Substitutions in an antibody Fv against a Campylobacterales protein

The target was a dinitrogenase iron-molybdenum cofactor biosynthesis domain-containing protein from Campylobacterales.

Target sequence: MIVFPVKTNKENASVSPLFGKAKYFAFYDGETVKIEANPYNKGSMIIDWFLSKGVDKIVIKEMGIKPFNKLKNTNIKVLYAGDDKVTTNEVIENFENNTLKLISEEELLIIVKNHKGAKAH

Starting Fv, numbered sequentially along each chain: VH: QVQLQQWGAGLLKPSETLSLTCAVYGGSFNDYLFSWIRQPPGKGLEWIGEIDDDGDTYYNPSLKSRVTISVDTSKNQFSLKLSSVTAADTAVYYCARRPFFDSEVLGENWGQGTLVTVSS VL: DVVMTQSPLSLPVTPGEPASISCRSSQSRVKYEVSNVLDWYLQKPGQSPQLLIYLNYKRASGVPDRFSGSGSGTDFTLKISRVEAEDVGVYYCMQQSALLDTFGQGTKVEIK

The predicted pose of the binder on its target:
Amino acid sequence: MIVFPVKTNKENASVSPLFGKAKYFAFYDGETVKIEANPYNKGSMIIDWFLSKGVDKIVIKEMGIKPFNKLKNTNIKVLYAGDDKVTTNEVIENFENNTLKLISEEELLIIVKNHKGAKAH
Amino acid sequence: QVQLQQWGAGLLKPSETLSLTCAVYGGSFNDYLFSWIRQPPGKGLEWIGEIDDDGDTYYNPSLKSRVTISVDTSKNQFSLKLSSVTAADTAVYYCARRPFFDSEVLGENWGQGTLVTVSS
Amino acid sequence: DVVMTQSPLSLPVTPGEPASISCRSSQSRVKYEVSNVLDWYLQKPGQSPQLLIYLNYKRASGVPDRFSGSGSGTDFTLKISRVEAEDVGVYYCMQQSALLDTFGQGTKVEIK
């Protein structure tokens, strides 16, 4: 099962650049898309929520330090959505075609260091 | 602090195109959805649609064939066009800015409303 | 299509007393499985609507703690623990769904 943040709960919602504070997440099990409201306000709790749903892959544009620290203790793989805007259906198509880049822990740390909140402060 | 100001023609004839503009003052344009909502006189609210800061749109299916929402990020503005108007389109039209993330600091803001009357 | 049904449509209140407004959604079939989310708005006389409650239960910034939202699935409630004179106006629920956002008909709250 893959998960990614989305800007709204509408069909084919665009991927949110914000992970930890996203209002909605799209879950894809290989057959159906489920869009759920984020019940949490902390990145570590979001990762535990994903584990409870059987998530094994996350598709991101950005990630903060808190979800990153929790993620290191899991077998969840991270895929990159890219810099350009992308919709839910495009993420699914790219995932099915194996065109999403798998991100190493080192590459993910670079993304975390460059995260908008860390750079703003 | 954050203010949405809206403008456009208030009196239309049947078959004309409604055109409204909304500008965001004192606040961010990025990280928001921008919505249009209307309220016929003495009636309730109807969602028309929304556009995100990247230009992706979501429209009420009942209006989709006649609606265009667009953004101009260089001016912090978004607009509504509703084609082929009838008397049923007479309403106060509101613009709104809603964050697409959950933050204690950021909130939702609405414009002042514009009455658009379509003559019968 | 989603239909949002509010009850009551008119609610005369006495300041200092509690008030409650209910909202029920009809559900439509969608390609996506989407958890519907409910927001509550207040439109004071002569004003634009203002957000009170979002994501079913969260208070918007600056909204007093006398306002609370609850419910899930198809049945939702807004409660005002102690009504104040400034709370008059029309209250709308709005459901965010896969295809559209849908407002209820409104509940007019007035001082008795």
């Amino acid at each position: 099962m893959i998960v990614f943040p989305v800007k709204t709960n509408k069909e084919n919602a665009s991927v949110s650049p914000l992970f930890g504070k996203a209002k909605y997440f799209a879950f894809y099990d290989g057959e159906t898309v489920k869009i759920e409201a984020n019940p949490y306000n902390k990145g570590s709790m979001i990762i535990d929520w994903f584990l409870s749903k059987g998530v094994d892959k996350i598709v991101i544009k950005e990630m903060g330090i808190k979800p990153f620290n929790k993620l290191k203790n899991t077998n969840i793989k991270v895929l990159y959505a890219g810099d350009d805007k992308v919709t839910t259906n495009e993420v699914i198509e790219n995932f099915e075609n194996n065109t999403l880049k798998l991100i190493s822990e080192e590459e993910l740390l670079i993304i975390v260091k460059n995260h908008k909140g860390a750079k703003a402060h | 602090q954050v203010q949405l100001q809206q403008w456009g023609a208030g009196l239309l004839k049947p078959s004309e195109t409604l055109s409204l503009t909304c500008a965001v003052y004192g606040g961010s344009f990025n990280d928001y959805l921008f919505s249009w909502i209307r309220q016929p006189p003495g009636k309730g609210l109807e969602w028309i649609g929304e556009i995100d800061d990247d230009g992706d749109t979501y429209y009420n299916p009942s209006l989709k064939s006649r609606v265009t929402i667009s953004v101009d990020t260089s001016k912090n503005q978004f607009s509504l066009k509703l084609s082929s108007v009838t008397a049923a389109d007479t309403a106060v039209y509101y613009c709104a800015r809603r964050p697409f993330f959950d933050s204690e600091v950021l909130g939702e803001n609405w414009g002042q409303g514009t009455l658009v009357t379509v003559s019968s | 299509d989603v239909v949002m049904t509010q009850s009551p449509l008119s609610l005369p209140v006495t300041p200092g007393e509690p008030a409650s407004i209910s909202c029920r959604s009809s559900q439509s079939r969608v390609k996506y499985e989407v958890s519907n989310v409910l927001d509550w708005y207040l439109q004071k006389p002569g004003q634009s609507p203002q957000l009170l409650i979002y994501l079913n239960y969260k208070r918007a910034s600056g909204v007093p703690d006398r306002f609370s939202g609850s419910g899930s699935g198809t049945d939702f409630t807004l409660k005002i623990s102690r009504v104040e004179a400034e709370d008059v106006g029309v209250y709308y629920c709005m459901q965010q769904s896969a295809l559209l956002d849908t407002f209820g008909q409104g509940t007019k709250v007035e001082i008795k």

Every structure, and every gain, loss or lack of change in binding, was computed rather than measured.

1. VL Ser97Gln + VL Ala98Val was predicted to weaken affinity greatly. In the starting Fv, these CDR-L3 residues made backbone hydrogen bonds to target Lys10 and Glu11, respectively. The mutant could not be placed reliably on the target, so its contacts were unknown. The new side chains may have disturbed the backbone fit, but neither could be blamed alone. The starting Fv remained the working design.

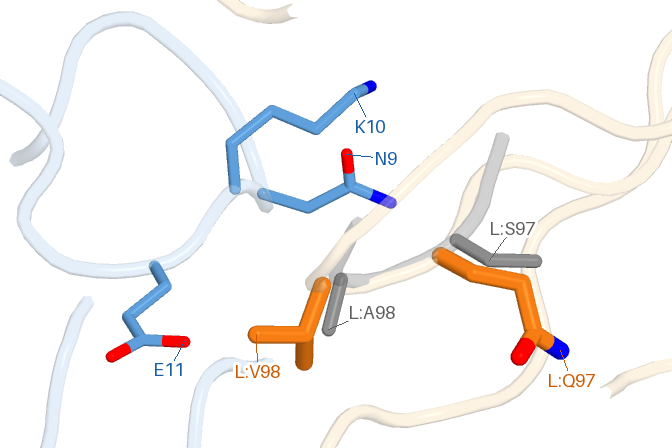
VL Ser97Gln + VL Ala98Val, with old side chains in gray, new ones in orange, and target Asn9, Lys10 and Glu11 in blue. These views use one predicted model apiece and draw its polar contacts as dashes; the text counts only contacts that most of the models share.

2. VH Phe100Gln + VL Ala98Val, compared with the working design, produced far looser predicted binding. The CDR-H3 phenylalanine had rested against target Lys7 and Pro17, and a polar glutamine would probably cover their hydrocarbon surfaces less well. No trustworthy complex emerged to check this, and the valine, shared with mutant 1, was just as plausible a cause. Both were dropped.

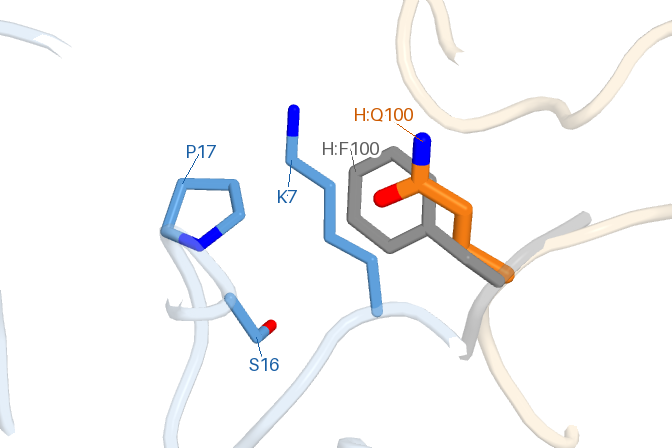
VH Phe100Gln beside target Lys7, Ser16 and Pro17.

3. Versus the working design, VH Asp52Trp + VH Asp56Gln was expected to be much the weaker binder. In CDR-H2, Asp52 had packed against target Lys7 and formed a salt bridge with it, while Asp56 had paired with target Lys85 and hydrogen-bonded to target Ser14. The mutant's binding geometry was uncertain. The bulk of tryptophan, or the removal of two negative charges facing lysines, could have been responsible. Neither substitution was kept.

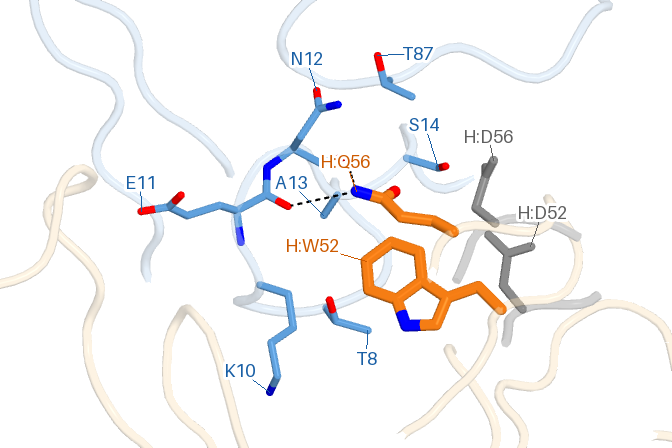
VH Asp52Trp + VH Asp56Gln with target residues including Thr8, Lys10, Ser14 and Thr87.

4. VH Tyr58Phe left predicted affinity about as it was. This CDR-H2 tyrosine had lain against target Thr8, Lys10 and Ala13 and hydrogen-bonded to the backbone of target Ser14. Phenylalanine, lacking the hydroxyl, retained only the packing with Thr8 and Lys10. The hydrogen bond therefore seemed to contribute little, perhaps because water could replace it. Tyrosine stayed in the working design.

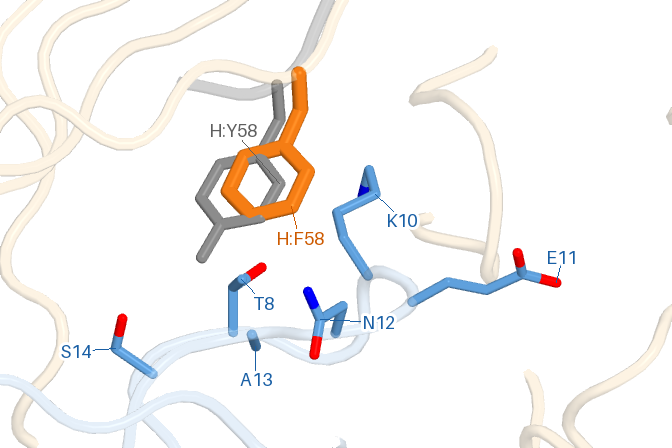
VH Tyr58Phe with target Thr8 and Lys10 through Ser14.

5. VH Phe100Gln + VL Ala98Pro gave far looser computed binding than the working design. The original residues had supplied packing against target Lys7 and Pro17 and a backbone hydrogen bond to target Glu11, but the new model was too uncertain to show what survived. A second large loss involving Gln100 suggested that the aromatic ring mattered, although it again came with a change at VL 98. The pair was discarded.

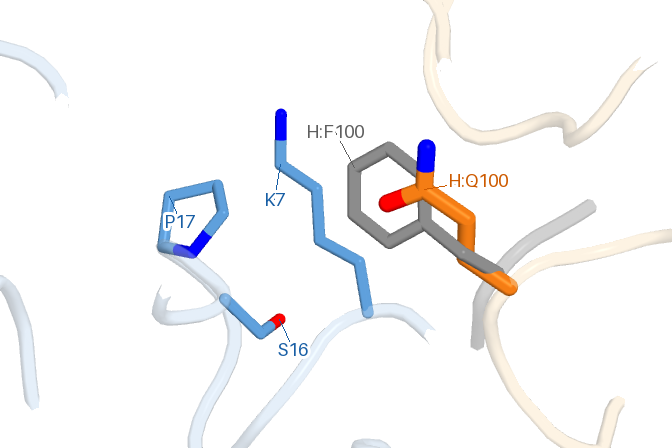
VH Phe100Gln near target Lys7, Ser16 and Pro17.

6. Against the working design, VH Tyr58Leu + VL Tyr32Ile was predicted to be about as good a binder. Leucine kept only the packing against target Lys10. In CDR-L1, isoleucine still met target Glu11 and Val33, but lacked the tyrosine's packing with target Ile35 and Thr88 and its hydrogen bonds to target Asn89 and the Asn12 backbone. VH Trp47 also lost contact with target Lys10, as did VL Gln96 with target Tyr24. New packing of VH Leu33 against target Thr8 and VH Phe100 against target Leu18 may have compensated. Neither tyrosine appeared essential, though both were retained.

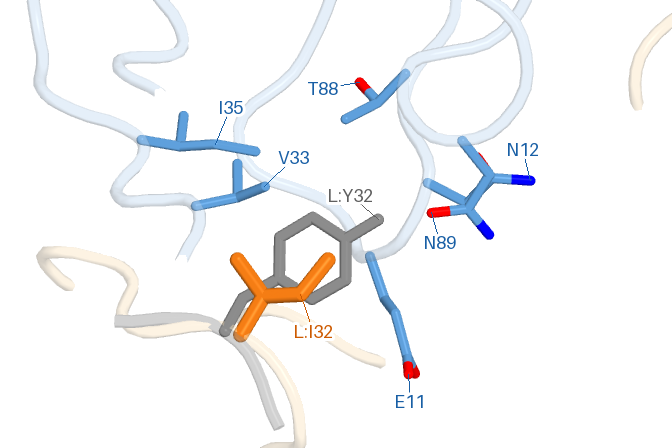
VL Tyr32Ile among target Glu11, Asn12, Val33, Ile35, Thr88 and Asn89.

7. VH Asp56Thr improved predicted affinity. Threonine preserved the hydrogen bond to target Ser14 and replaced the salt bridge to target Lys85 with a hydrogen bond. VH Asp52 gained its own bond to Ser14 and VH Phe100 reached target Leu18, while VH Asp54 lost a backbone bond to Lys85. With aspartates already at VH 52, 53 and 54, a neutral polar residue may have eased charge crowding in CDR-H2 while still satisfying the target's polar groups. This mutant became the working design.

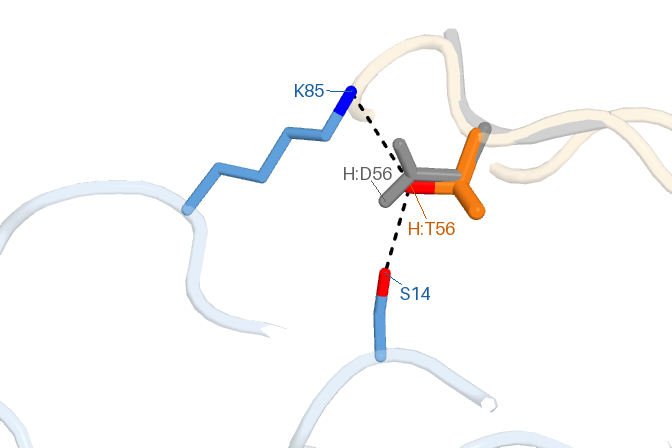
VH Asp56Thr with target Ser14 and Lys85.

8. VL Gln96His + VL Ala98Pro, compared with the working design, produced tighter modelled binding. Both residues kept their backbone hydrogen bonds, to target Asn9 and Glu11 respectively, and histidine gave up the glutamine's bond to target Tyr24. The contacts thus did not explain the gain. Proline restricts the backbone and might have held CDR-L3 in a suitable shape, but its effect was not separated from that of histidine. Its acceptance here, albeit in a different background, pointed further toward VH Phe100Gln as the problem in mutant 5. Both substitutions were carried forward.

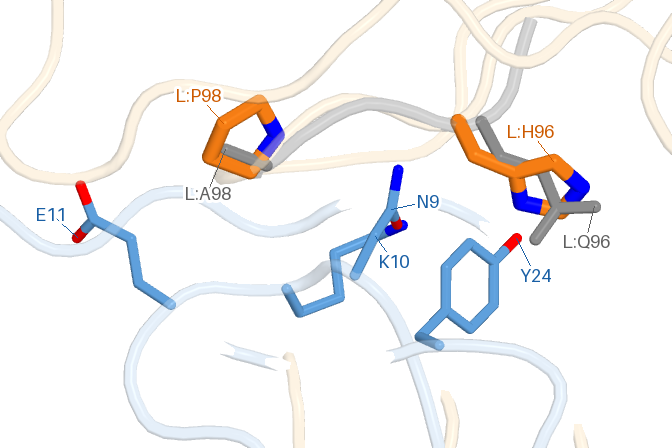
VL Gln96His + VL Ala98Pro alongside target Asn9, Lys10, Glu11 and Tyr24.

9. Versus the working design, VH Asp102Glu + VL Leu100Ser was expected to bind about equally well. VH 102 bonded to target Lys21 from backbone to backbone, an interaction that the longer acidic side chain left intact. VL 100 only grazed target Lys10, whether as leucine or serine. Neither side chain seemed to bear much of the interface, and the working design was unchanged.

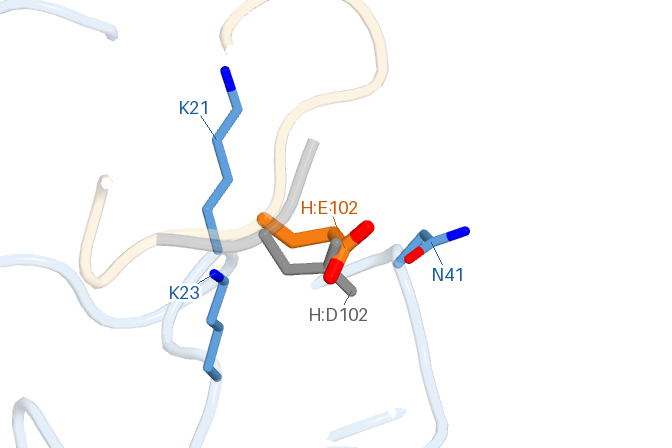
VH Asp102Glu near target Lys21, Lys23 and Asn41.

10. VH Thr56Asn + VH Glu104Gly raised computed affinity. In the working design's latest model, Thr56 had only brushed target Ser14 and Lys85, whereas asparagine hydrogen-bonded to Ser14. VH Asp54 regained its backbone bond to Lys85, and VH Leu33 packed against target Thr8. VH Tyr58 exchanged packing with target Thr8 and Ala13 for a bond to the target Asn12 backbone, and VH Asp52 lost its salt bridge to target Lys7. Position 104 in CDR-H3 had no persistent target contact before or after, so any effect of glycine was probably indirect. The credit could not be divided, and both substitutions entered the working design.

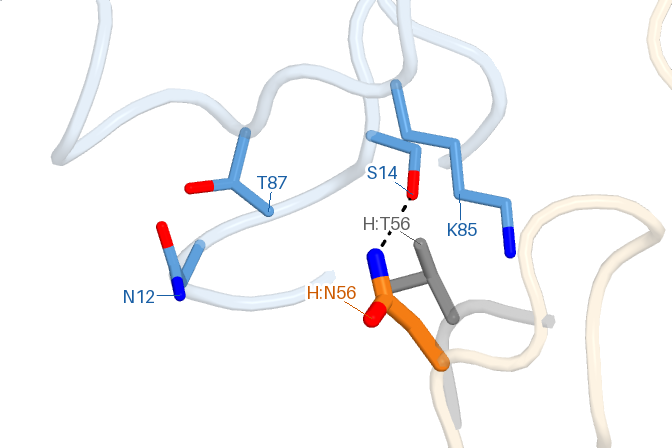
VH Thr56Asn with target Asn12, Ser14, Lys85 and Thr87.

11. VH Val105Asn gave predicted binding roughly equivalent to that of the working design. The CDR-H3 valine had made no lasting contact with the target, and asparagine added a hydrogen bond to target Lys23. That bond may only have repaid the cost of taking the two polar groups out of water. The substitution was not adopted.

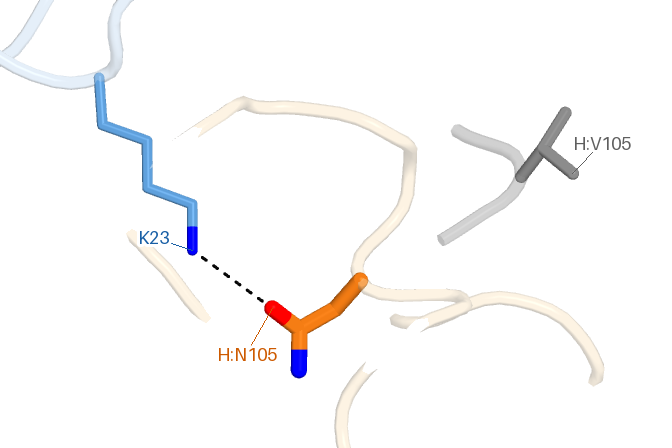
VH Val105Asn beside target Lys23, with the old binder laid onto the new pose.

12. Relative to the working design, VH Tyr32Ser + VL Lys31Arg was predicted to be the weaker binder. Neither residue at VH 32, in CDR-H1, engaged the target consistently. In CDR-L1, Lys31 had been in marginal contact with target Glu11, and arginine formed a backbone hydrogen bond to it. VH Asn56 gained a bond to the target Asn12 backbone and VH Phe100 met target Leu18, while VL Leu55 came away from target Lys23. These changes, mostly gains, did not readily account for the decline. Both substitutions were set aside.

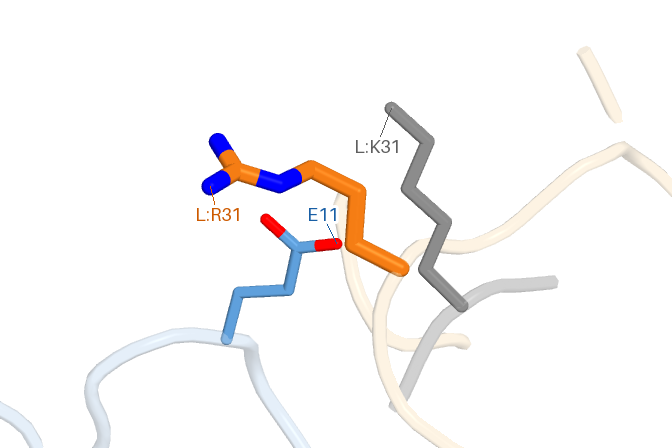
VL Lys31Arg next to target Glu11.

13. VL Asp101Asn sharply weakened predicted affinity. The CDR-L3 aspartate had formed a salt bridge with target Lys10. Asparagine, nearly the same size but uncharged, made only a hydrogen bond, and the framework residue VH Trp47 lost its packing against the same lysine. This single substitution strongly suggested that the negative charge mattered, perhaps both to attract Lys10 and to hold it against the tryptophan. Aspartate was retained.

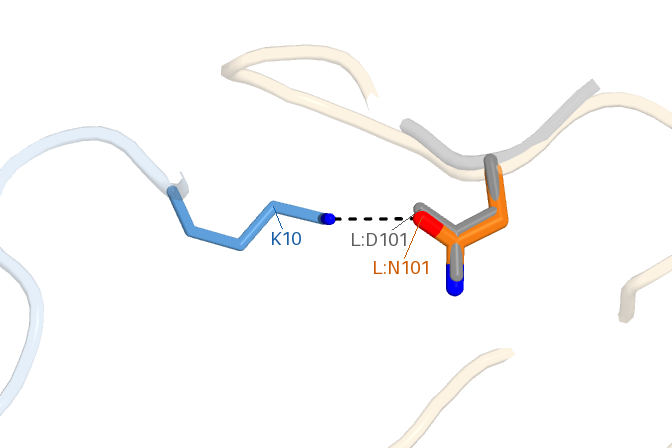
VL Asp101Asn with target Lys10.

14. VH Ser103Arg + VL Lys31Arg, compared with the working design, produced looser computed binding. Arginine at VH 103 lay against target Lys21, where serine had made no regular contact, while VL Arg31 merely skimmed target Glu11, Thr32, Val33 and Asn89. VH Tyr58 returned to target Thr8 and Ala13, VH Asn56 replaced it in bonding to the target Asn12 backbone, and VH Leu33 left Thr8. VH Arg98 was no longer close to the like-charged target Lys23. Extra positive charge beside Lys21 may still have been unfavorable, although Arg31 could also have contributed. Neither was kept.

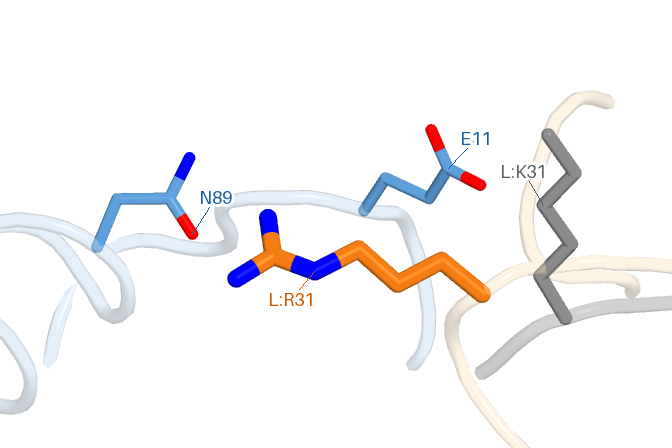
VL Lys31Arg near target Glu11 and Asn89.

15. Versus the working design, VL Lys31Arg + VL Glu33Lys was expected to bind more weakly. Arg31 made only glancing contact with target Glu11 and Asn89. Glu33 had lightly touched target Lys34 and Ile35, whereas Lys33 paired its backbone with those of target Val33 and Ile35. VL Val34 gained packing with target Ile35 and VH Phe100 with target Leu18, but VL Leu55 lost target Lys23. Reversing the charge near target Lys34, which had formed a salt bridge with Glu33 in the starting Fv, may have outweighed the gains, though this was not isolated. The pair was dropped.

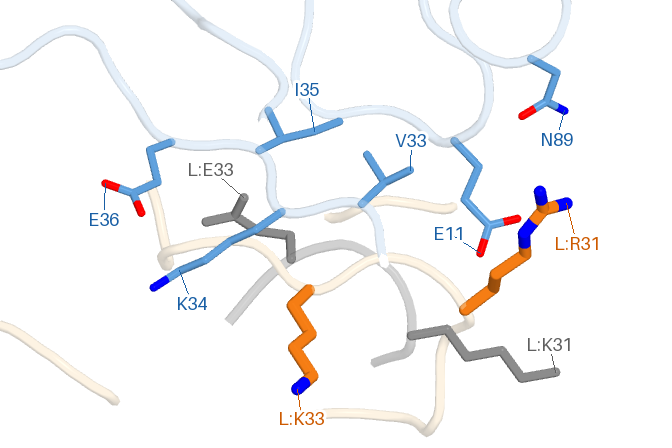
VL Lys31Arg + VL Glu33Lys with target Glu11, Val33 through Glu36, and Asn89.

16. VH Pro99Gly + VL Lys31Arg greatly lowered modelled affinity. Glycine kept the proline's backbone hydrogen bond to target Lys23, and arginine only brushed target Thr32, Val33 and Asn89. VH Asn56 gained a bond to the target Asn12 backbone, VL Val34 met target Ile35, and VH Arg98 was no longer near Lys23, so the contacts offered no clear explanation. Glycine may have made CDR-H3 too flexible just ahead of its two phenylalanines. Arg31 was never tested alone, however, and all four mutants containing it had weaker predicted binding. Neither substitution was adopted.

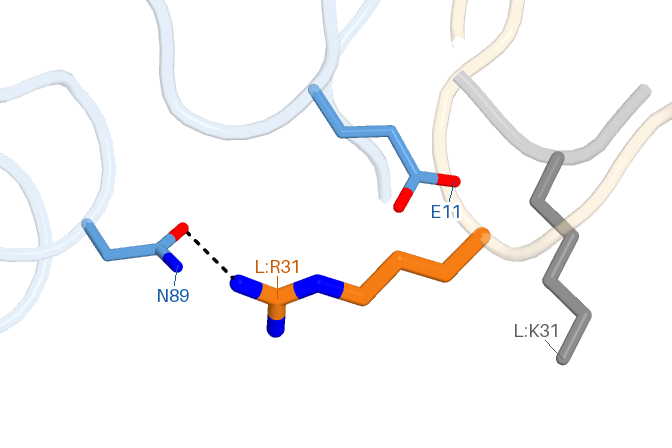
VL Lys31Arg beside target Glu11 and Asn89.

The best design was mutant 10, which was predicted to bind far better than the starting Fv. It carried VH Asp56Asn + VH Glu104Gly + VL Gln96His + VL Ala98Pro, and its interface was modelled with confidence.

Final Fv: VH: QVQLQQWGAGLLKPSETLSLTCAVYGGSFNDYLFSWIRQPPGKGLEWIGEIDDDGNTYYNPSLKSRVTISVDTSKNQFSLKLSSVTAADTAVYYCARRPFFDSGVLGENWGQGTLVTVSS VL: DVVMTQSPLSLPVTPGEPASISCRSSQSRVKYEVSNVLDWYLQKPGQSPQLLIYLNYKRASGVPDRFSGSGSGTDFTLKISRVEAEDVGVYYCMQHSPLLDTFGQGTKVEIK

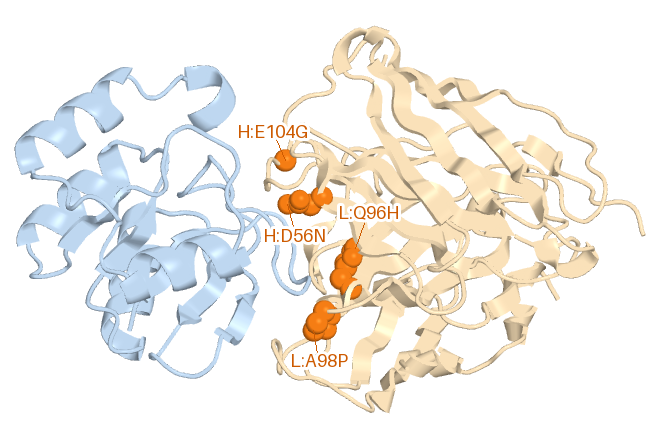
The whole final complex, with the target in pale blue, the binder in pale orange, and side chains that differ from the start as orange spheres.

Overall, the predictions favored meeting the target's lysines with well-placed acids and aromatic rings. The clearest preference was for a negative charge at VL Asp101, facing target Lys10 together with VH Trp47. VH Asp53 and Asp54 paired with target Lys7, and VH Asp52 packed against it. In CDR-H3, Phe100 covered target Lys7 and Pro17, while Phe101, which was never varied, covered target Leu18 and Lys21. VH 56 did better with a small, neutral hydrogen-bonding residue directed at target Ser14. CDR-L3 held target Asn9 through Glu11 by backbone bonds, with His96 and Pro98 favored as a pair. VH 58 and VL 32 tolerated smaller hydrophobic side chains.

The predictions argued most directly against neutralizing VL Asp101. On the less certain evidence of paired substitutions, they also disfavored glycine at VH 99, glutamine at VH 100, tryptophan at VH 52, valine at VL 98, arginine at VL 31, and new positive charges near target Lys21 or Lys34. Extra contacts alone were an unreliable guide to tighter predicted binding.